# Interface edits in a minibinder against a probable Fe(2+)-trafficking protein

The target is the probable Fe(2+)-trafficking protein of Acinetobacter baumannii.

Target sequence: MSRQVFCRKYQKEMEGLDFAPFPGAKGQEFFENVSKQAWQEWLQHQTTLINEKRLNVFEPEAKKFLEEQREKFFNNDESVEKAEGWKPE

Starting binder sequence: SEKERVELAKEFLEIQAGDARRQASTILRKSKRRSRRLRRRLRRAIRRAARFKAAVGAAKSIDELQRLLRRIQRLKRRVRRLKRIFKRLARAS

Co-folded model of the target and the binder:
């Protein structure tokens, strides 16, 4: 019933997204390689970063920063920016 | 340029509208026999998310995208409230 993917973040088979998060090759890459859970966790983390750092998503610098953080998040990089509301436990 | 900033921002807004649609669709699927009122509100939210996504694709200015972002954020808050209602009904059954 639900589509399964090998999740890059959790390194195991998990329920995937029902459709690509955005169009294009990058969106397709996430659709094929990231679980629904991991994607939703990223969206929550991204929202926290935007709010706590008061990022303007319409500015190129904010987009660059968020794209860098997204890559670190899905690579399980310990240098990912930690928001006050987000804690590794 | 504004044109470049518009195109860069569309990805973010498309992600947000898509997330709202996905969450509403998931609840709707799970709520099949529970409440006609809840299901109508979820179907409305799904249609609204689709219209916002289309409007994002057609937008040509930052002002349009800013207005759409506020509407998408409001829709996401409404979907979260509908999710809480669904969870309460699920616990009661």
């Amino acid at each position: 019933m639900s589509r399964q993917v090998f999740c890059r973040k959790y390194q195991k088979e998990m329920e995937g997204l029902d459709f690509a998060p955005f169009p294009g090759a990058k969106g397709q890459e996430f659709f094929e390689n990231v679980s629904k859970q991991a994607w939703q966790e990223w969206l929550q983390h991204q929202t926290t970063l935007i709010n706590e750092k008061r990022l303007n998503v319409f500015e190129p610098e904010a987009k660059k920063f968020l794209e860098e953080q997204r890559e670190k998040f899905f690579n399980n990089d310990e240098s990912v920016e930690k928001a006050e509301g987000w804690k590794p436990e | 340029s504004e044109k470049e900033r518009v195109e860069l921002a569309k990805e973010f807004l498309e992600i947000q509208a898509g997330d709202a649609r996905r969450q509403a669709s998931t609840i709707l699927r799970k709520s099949k026999r529970r409440s006609r009122r809840l299901r109508r509100r979820l179907r409305r939210a799904i249609r609204r998310a689709a219209r916002f996504k289309a409007a994002v694709g057609a937008a040509k200015s930052i002002d349009e995208l800013q207005r759409l972002l506020r509407r998408i954020q409001r829709l996401k808050r409404r979907v979260r409230r509908l999710k809480r209602i669904f969870k309460r009904l699920a616990r009661a059954s």

All structures and outcomes come from computational assessment of the interface, not from experiment.

## 1. Mutant I15F

I15F is strongly disfavored by the calculation relative to the starting design, which remains the running best. In binder helix 1, I15 rests against the hydrophobic target residues F22, W39 and L43. The mutant has no reliable binding pose, possibly because a rigid aromatic ring is too large for this site.

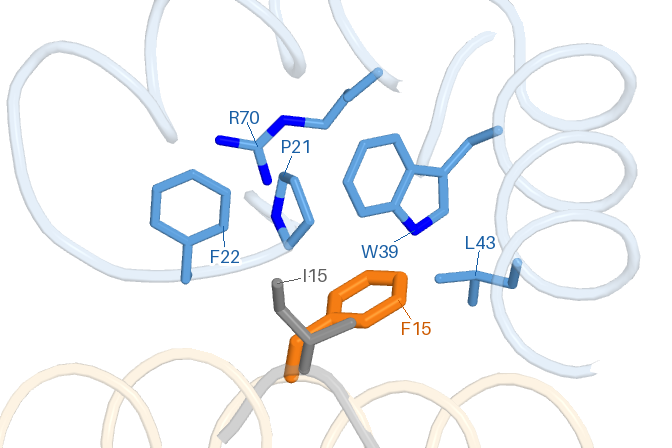
I15F is overlaid on the starting pose, with the old side chain in gray, the new one in orange and target residues, including F22, W39 and L43, in blue. Each close-up shows one of several predicted models, with close polar atoms joined by dashes; a bond that most other predictions lack is treated as absent in the text.

## 2. Mutant L13K

With L13K, predicted affinity is far lower, and the edit is dropped. L13, in binder helix 1, lies against target F58, whereas the lysine mutant cannot be placed with confidence. A charged side chain is probably a poor substitute for leucine beside this aromatic ring.

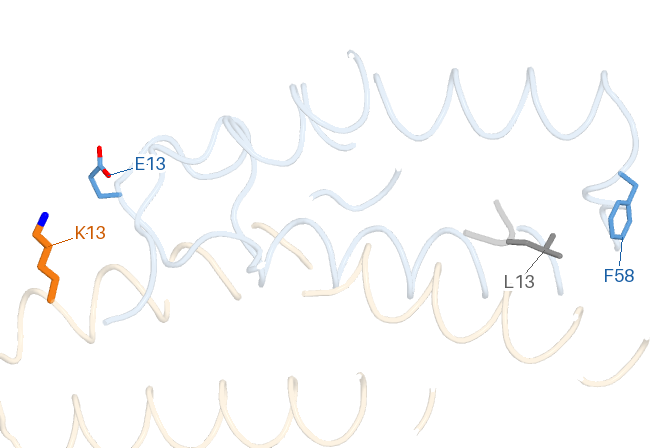
L13K is overlaid on the starting pose near target E13 and F58.

## 3. Mutant E11Q

E11Q comes out far behind the running best in the prediction. From helix 1, binder E11 touches target F22 and forms salt bridges with target K63 and R70. Glutamine has a similar size but no charge, so the lack of a dependable pose suggests that the charge matters.

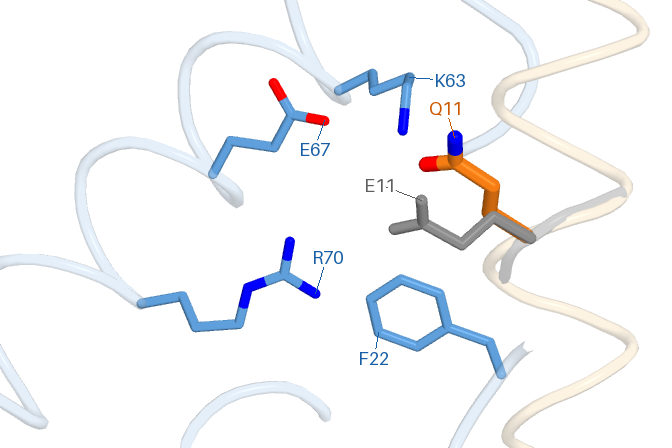
E11Q is superimposed on the starting pose with target F22, K63, E67 and R70.

## 4. Mutant Q66I

The calculation heavily disfavors Q66I, which is set aside. Q66 contacts target F58 from binder helix 3, and with isoleucine the binding geometry becomes uncertain. Although a nonpolar residue might seem suited to a phenylalanine neighbor, this position may need a polar end that can face solvent.

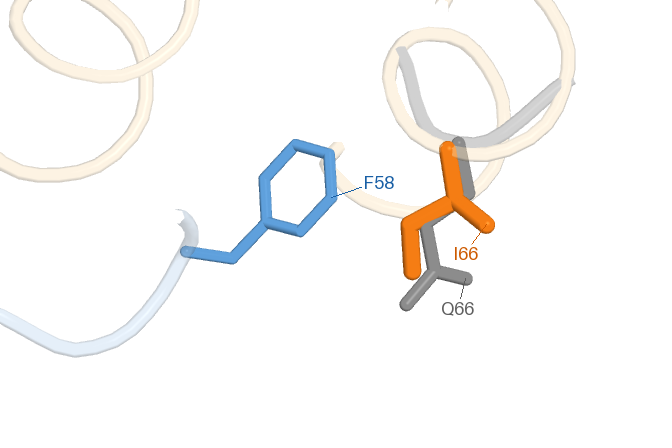
Q66I is laid onto the starting pose beside target F58.

## 5. Mutant I15M

Predicted affinity is much lower for I15M, so isoleucine stays. Methionine still reaches target F22 and W39 but loses target L43, and binder R22 no longer lies against target K36. Together with I15F, this suggests that the site prefers the compact, branched shape of isoleucine and that hydrophobicity alone is insufficient.

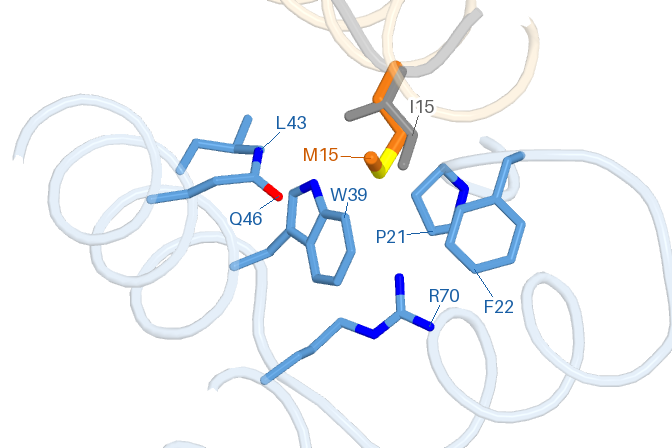
I15M is shown among target residues including F22, W39 and L43.

## 6. Mutant E11D

E11D is strongly disfavored by the calculation and is not kept. No trustworthy pose emerges, even though the negative charge is preserved. Aspartate is a methylene shorter than glutamate and may be unable to reach target K63 and R70 as binder E11 does.

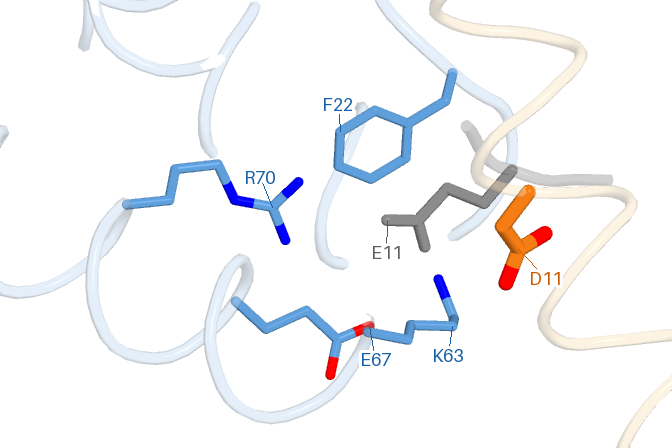
E11D is shown with target F22, K63, E67 and R70.

## 7. Mutant Q66K

Q66K comes out ahead in the prediction and becomes the running best. Lysine contacts target F58 just as glutamine does, so the contacts do not explain the gain. One possibility is that its methylene chain covers the ring while its charged tip stays in water.

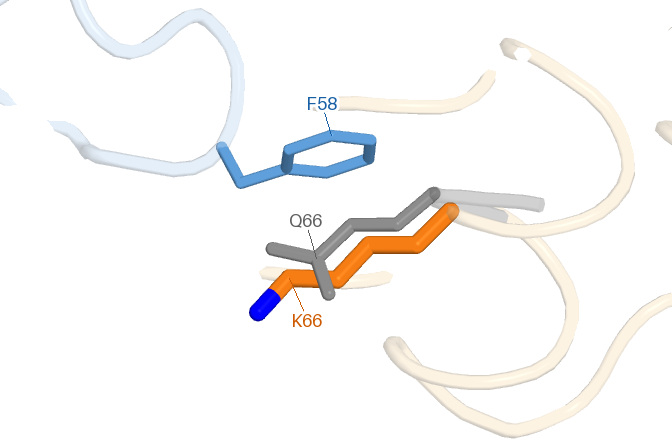
Q66K appears next to target F58.

## 8. Mutant R22Y

Adding R22Y to the Q66K design lowers predicted affinity, and the edit is discarded. R22, in binder helix 1, touches target L17, F19 and K36, forms a salt bridge with target D18 and hydrogen-bonds to the backbone of target F19. Tyrosine retains only K36, to which it adds a hydrogen bond. Binder Q23 also gains a hydrogen bond to target Q40, but these additions apparently do not make up for releasing the target's L17–F19 loop.

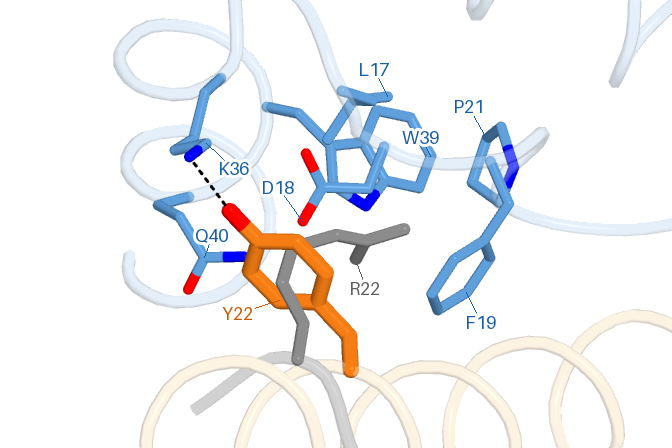
R22Y is drawn with target residues including L17, D18, F19, K36 and Q40.

## 9. Mutant K66M

K66M falls far behind in the prediction, and lysine is retained. Binder K66 rests on target F58, while the methionine mutant has no well-defined placement. Branched isoleucine and flexible methionine both fare badly here, which points to a need for polarity more than for a particular shape.

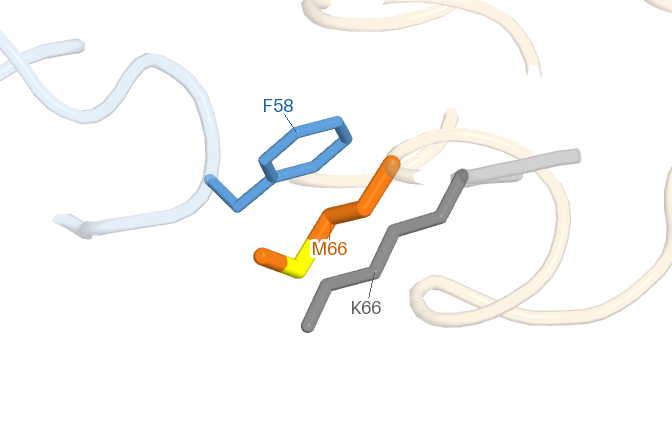
K66M is shown alongside target F58.

## 10. Mutant F12L

F12L has a much lower predicted affinity than the running best. In binder helix 1, F12 sits against target Q46, I50 and V57. The leucine mutant yields no credible pose, perhaps because its smaller side chain cannot span the surface that the ring covers.

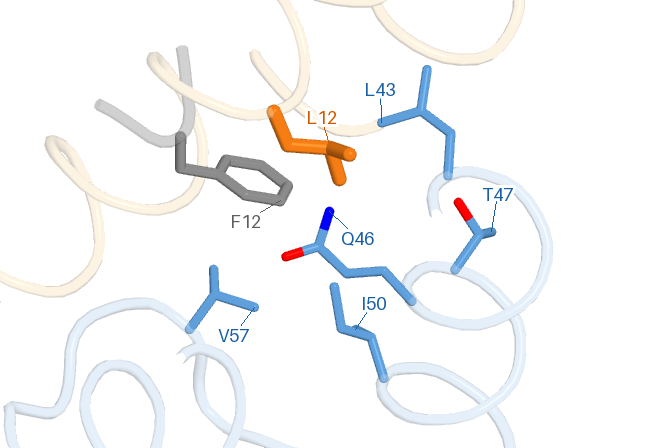
F12L is shown with target L43, Q46, T47, I50 and V57.

## 11. Mutant R5V

The calculation disfavors R5V by a wide margin, leaving the running best unchanged. Early in binder helix 1, R5 hydrogen-bonds to the backbone of target F58, pairs with the charge of target E59 and leans on target P60. The mutant cannot be positioned reliably, plausibly because valine lacks both the reach and the polar groups to engage this stretch.

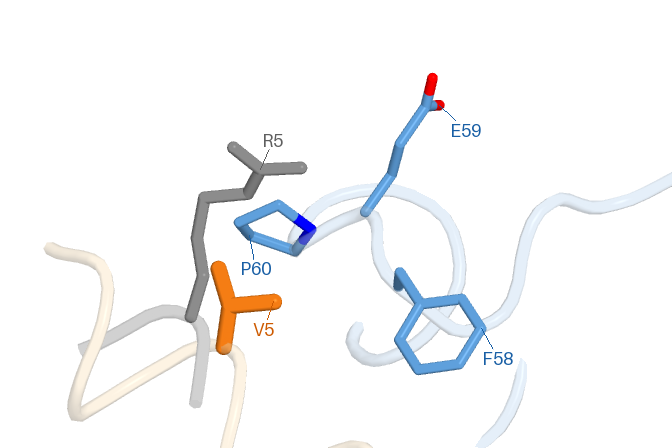
R5V appears beside target F58, E59 and P60.

## 12. Mutant E11Y

E11Y comes out far behind in the prediction and is rejected. Tyrosine cannot reproduce the salt bridges from binder E11 to target K63 and R70, and the mutant's pose is unresolved. Taken with E11Q and E11D, this implies that the position needs both the charge and the length of glutamate.

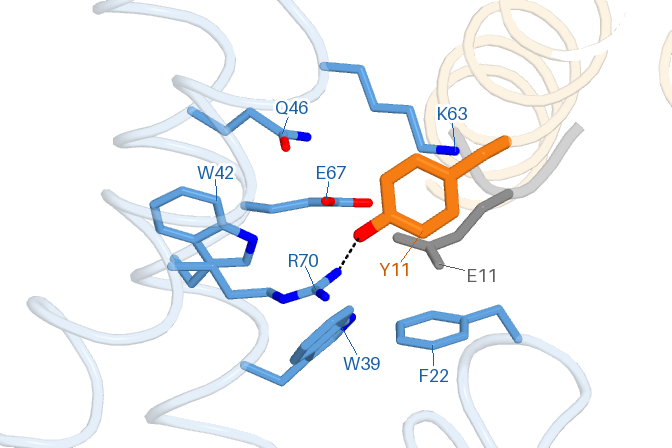
E11Y is drawn among target residues including F22, W39, K63 and R70.

## 13. Mutant R22E

R22E is favored by the calculation, making R22E/Q66K the running best. Glutamate trades arginine's salt bridge to target D18 for one to target K36. It also touches target L17 and D18 and hydrogen-bonds to the backbone of target D18 and F19. Nearby, binder S25 gains a hydrogen bond to target D18 and settles against both D18 and F19. This fuller engagement of the loop seems to outweigh the nearby like charge of target D18 and the loss of the hydrogen bond from binder R5 to target F58.

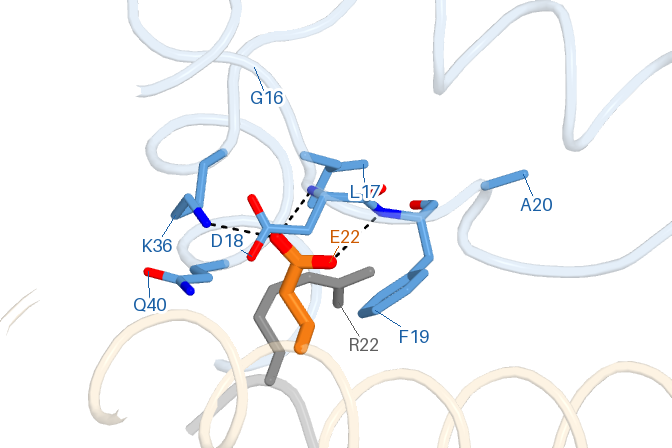
R22E is shown with target residues including L17, D18, F19 and K36.

## 14. Mutant L8D

L8D leaves predicted affinity about the same and is not carried forward. L8, in binder helix 1, contacts target P60 and K63. Aspartate gives up P60 but stays against K63 and forms a salt bridge with it, so the electrostatic gain may roughly offset the lost nonpolar contact.

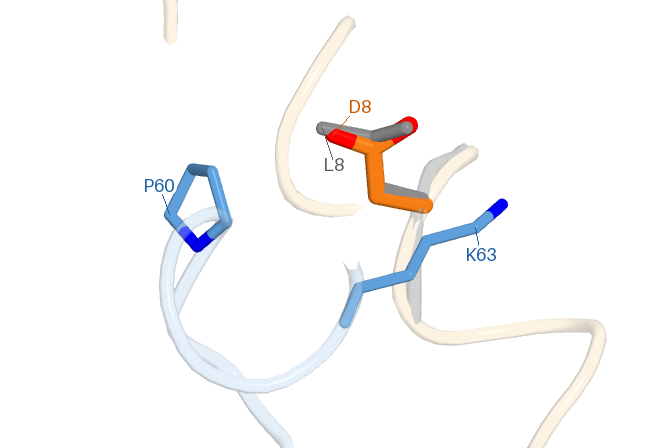
L8D is shown near target P60 and K63.

## 15. Mutant L69Y

L69Y is roughly level with the running best in the prediction, so leucine stays. Either side chain reaches target F58 from binder helix 3. The position appears to have room for an aromatic ring without benefiting from it.

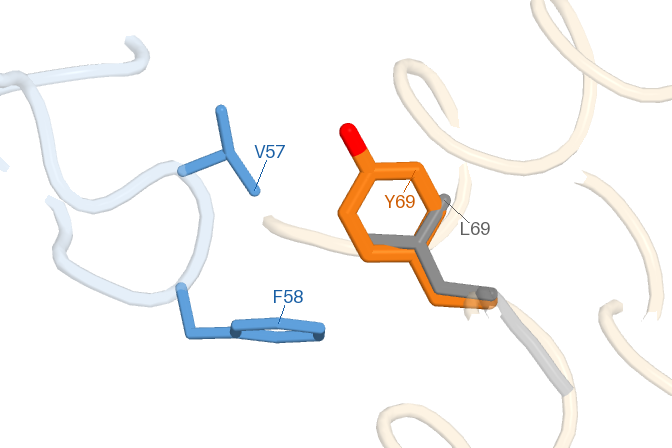
L69Y is drawn beside target V57 and F58.

## 16. Mutant E22D

Predicted affinity is lower with E22D, and glutamate is kept. Aspartate still touches target D18 and bonds to its backbone, but loses the contact with target L17, the backbone hydrogen bond to target F19 and the salt bridge to target K36. Binder S25 also stops resting against target D18. The shorter side chain seems to keep the repulsion from D18 without reaching the compensating positive charge.

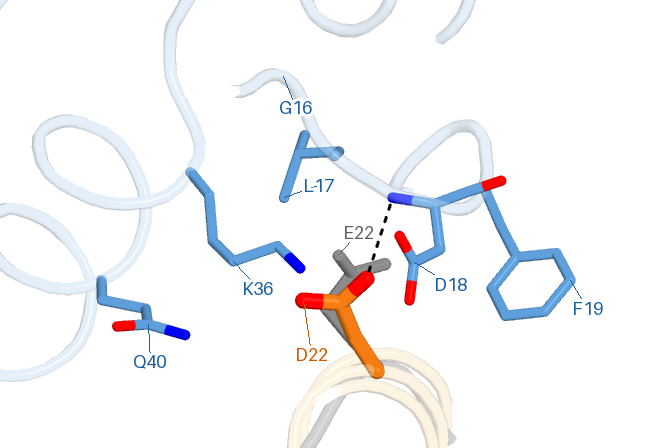
E22D appears with target residues including L17, D18, F19 and K36.

## 17. Mutant F12Y

The calculation is essentially indifferent to F12Y, which is not adopted. Tyrosine preserves the contacts with target Q46, I50 and V57, while binder E11 gains packing against target K63 and is no longer close to target E67. Set against F12L, the result suggests that the aromatic ring matters and an added hydroxyl is tolerated.

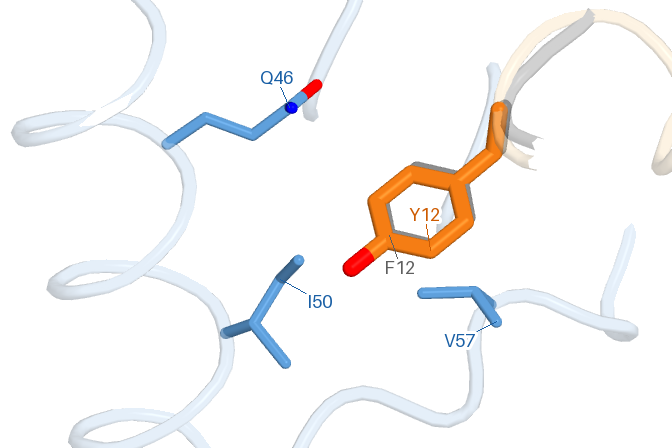
F12Y is shown against target Q46, I50 and V57.

## 18. Mutant L69K

L69K comes out behind in the prediction and is dropped. Lysine keeps the contact with target F58 and adds target V57, but binder L13 loses its own contact with F58. Because leucine and tyrosine perform alike here, a charge at this position may disturb the nonpolar cluster around the target ring.

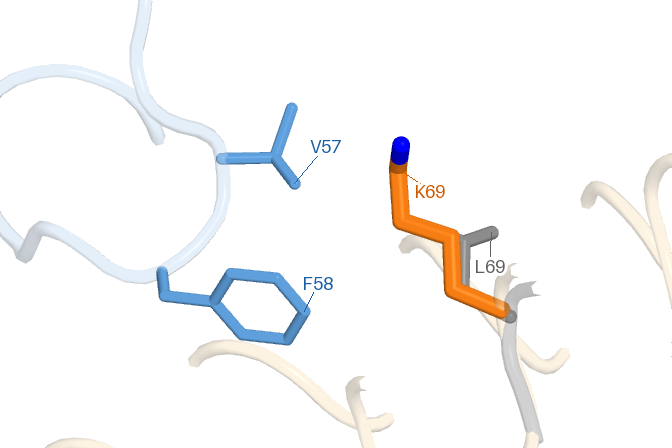
L69K is shown next to target V57 and F58.

## 19. Mutant K53I

Predicted affinity is higher with K53I, and the edit joins the running best. From binder helix 2, both lysine and isoleucine touch target P23, so no new partner accounts for the gain. Isoleucine may offer the proline ring a better nonpolar surface without the cost of partly burying a charge.

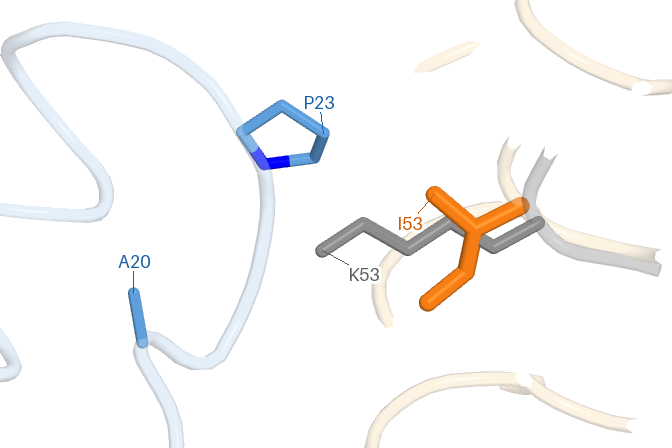
K53I is drawn with target A20 and P23.

## Final design and what the predictions favor

The best design overall is R22E/K53I/Q66K. It comes out far ahead of the starting design in the prediction, and its interface is modelled with confidence.

Final binder sequence: SEKERVELAKEFLEIQAGDAREQASTILRKSKRRSRRLRRRLRRAIRRAARFIAAVGAAKSIDELKRLLRRIQRLKRRVRRLKRIFKRLARAS

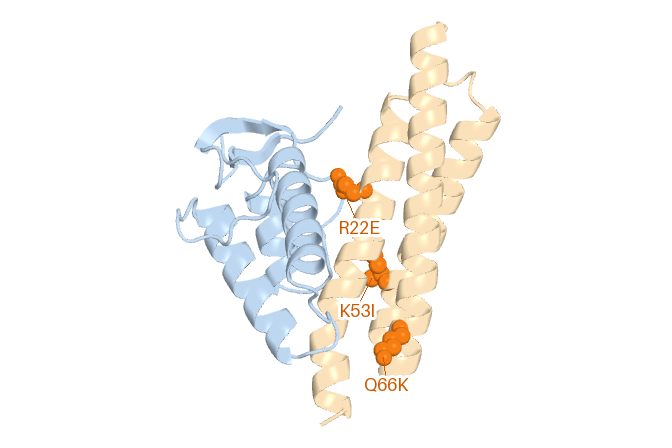
The whole final complex is shown with the target in pale blue, the binder in pale orange and the side chains that differ from the start as orange spheres.

Binder helix 1 carries most of the modelled interface. Its nonpolar contacts are best served by an aromatic residue at position 12, against target Q46, I50 and V57, and by isoleucine at 15, against target F22 and W39. The predictions favor glutamate at binder position 11, pairing with target K63 and R70, and at 22, linking target K36 to the backbone of target D18 and F19. Arginine is much preferred to valine at binder position 5, although it retains only its contact with target P60 in the final model. Binder position 8 accepts leucine or aspartate.

Around target F58, the predictions favor leucine at binder position 13, leucine or tyrosine at 69, and a long side chain with a polar tip at 66, where lysine is the best of those tried. Against target P23, they favor isoleucine over lysine at binder position 53.

The changes to avoid in the binder, according to the calculation, are shortening the glutamate at 11 or 22, removing the charge at 11, giving up the target loop contacts at 22, losing the ring at 12, and placing phenylalanine or methionine at 15. Lysine at 13 or 69 is also disfavored, as is isoleucine or methionine at 66, so positions that touch the same target ring can call for opposite chemistry.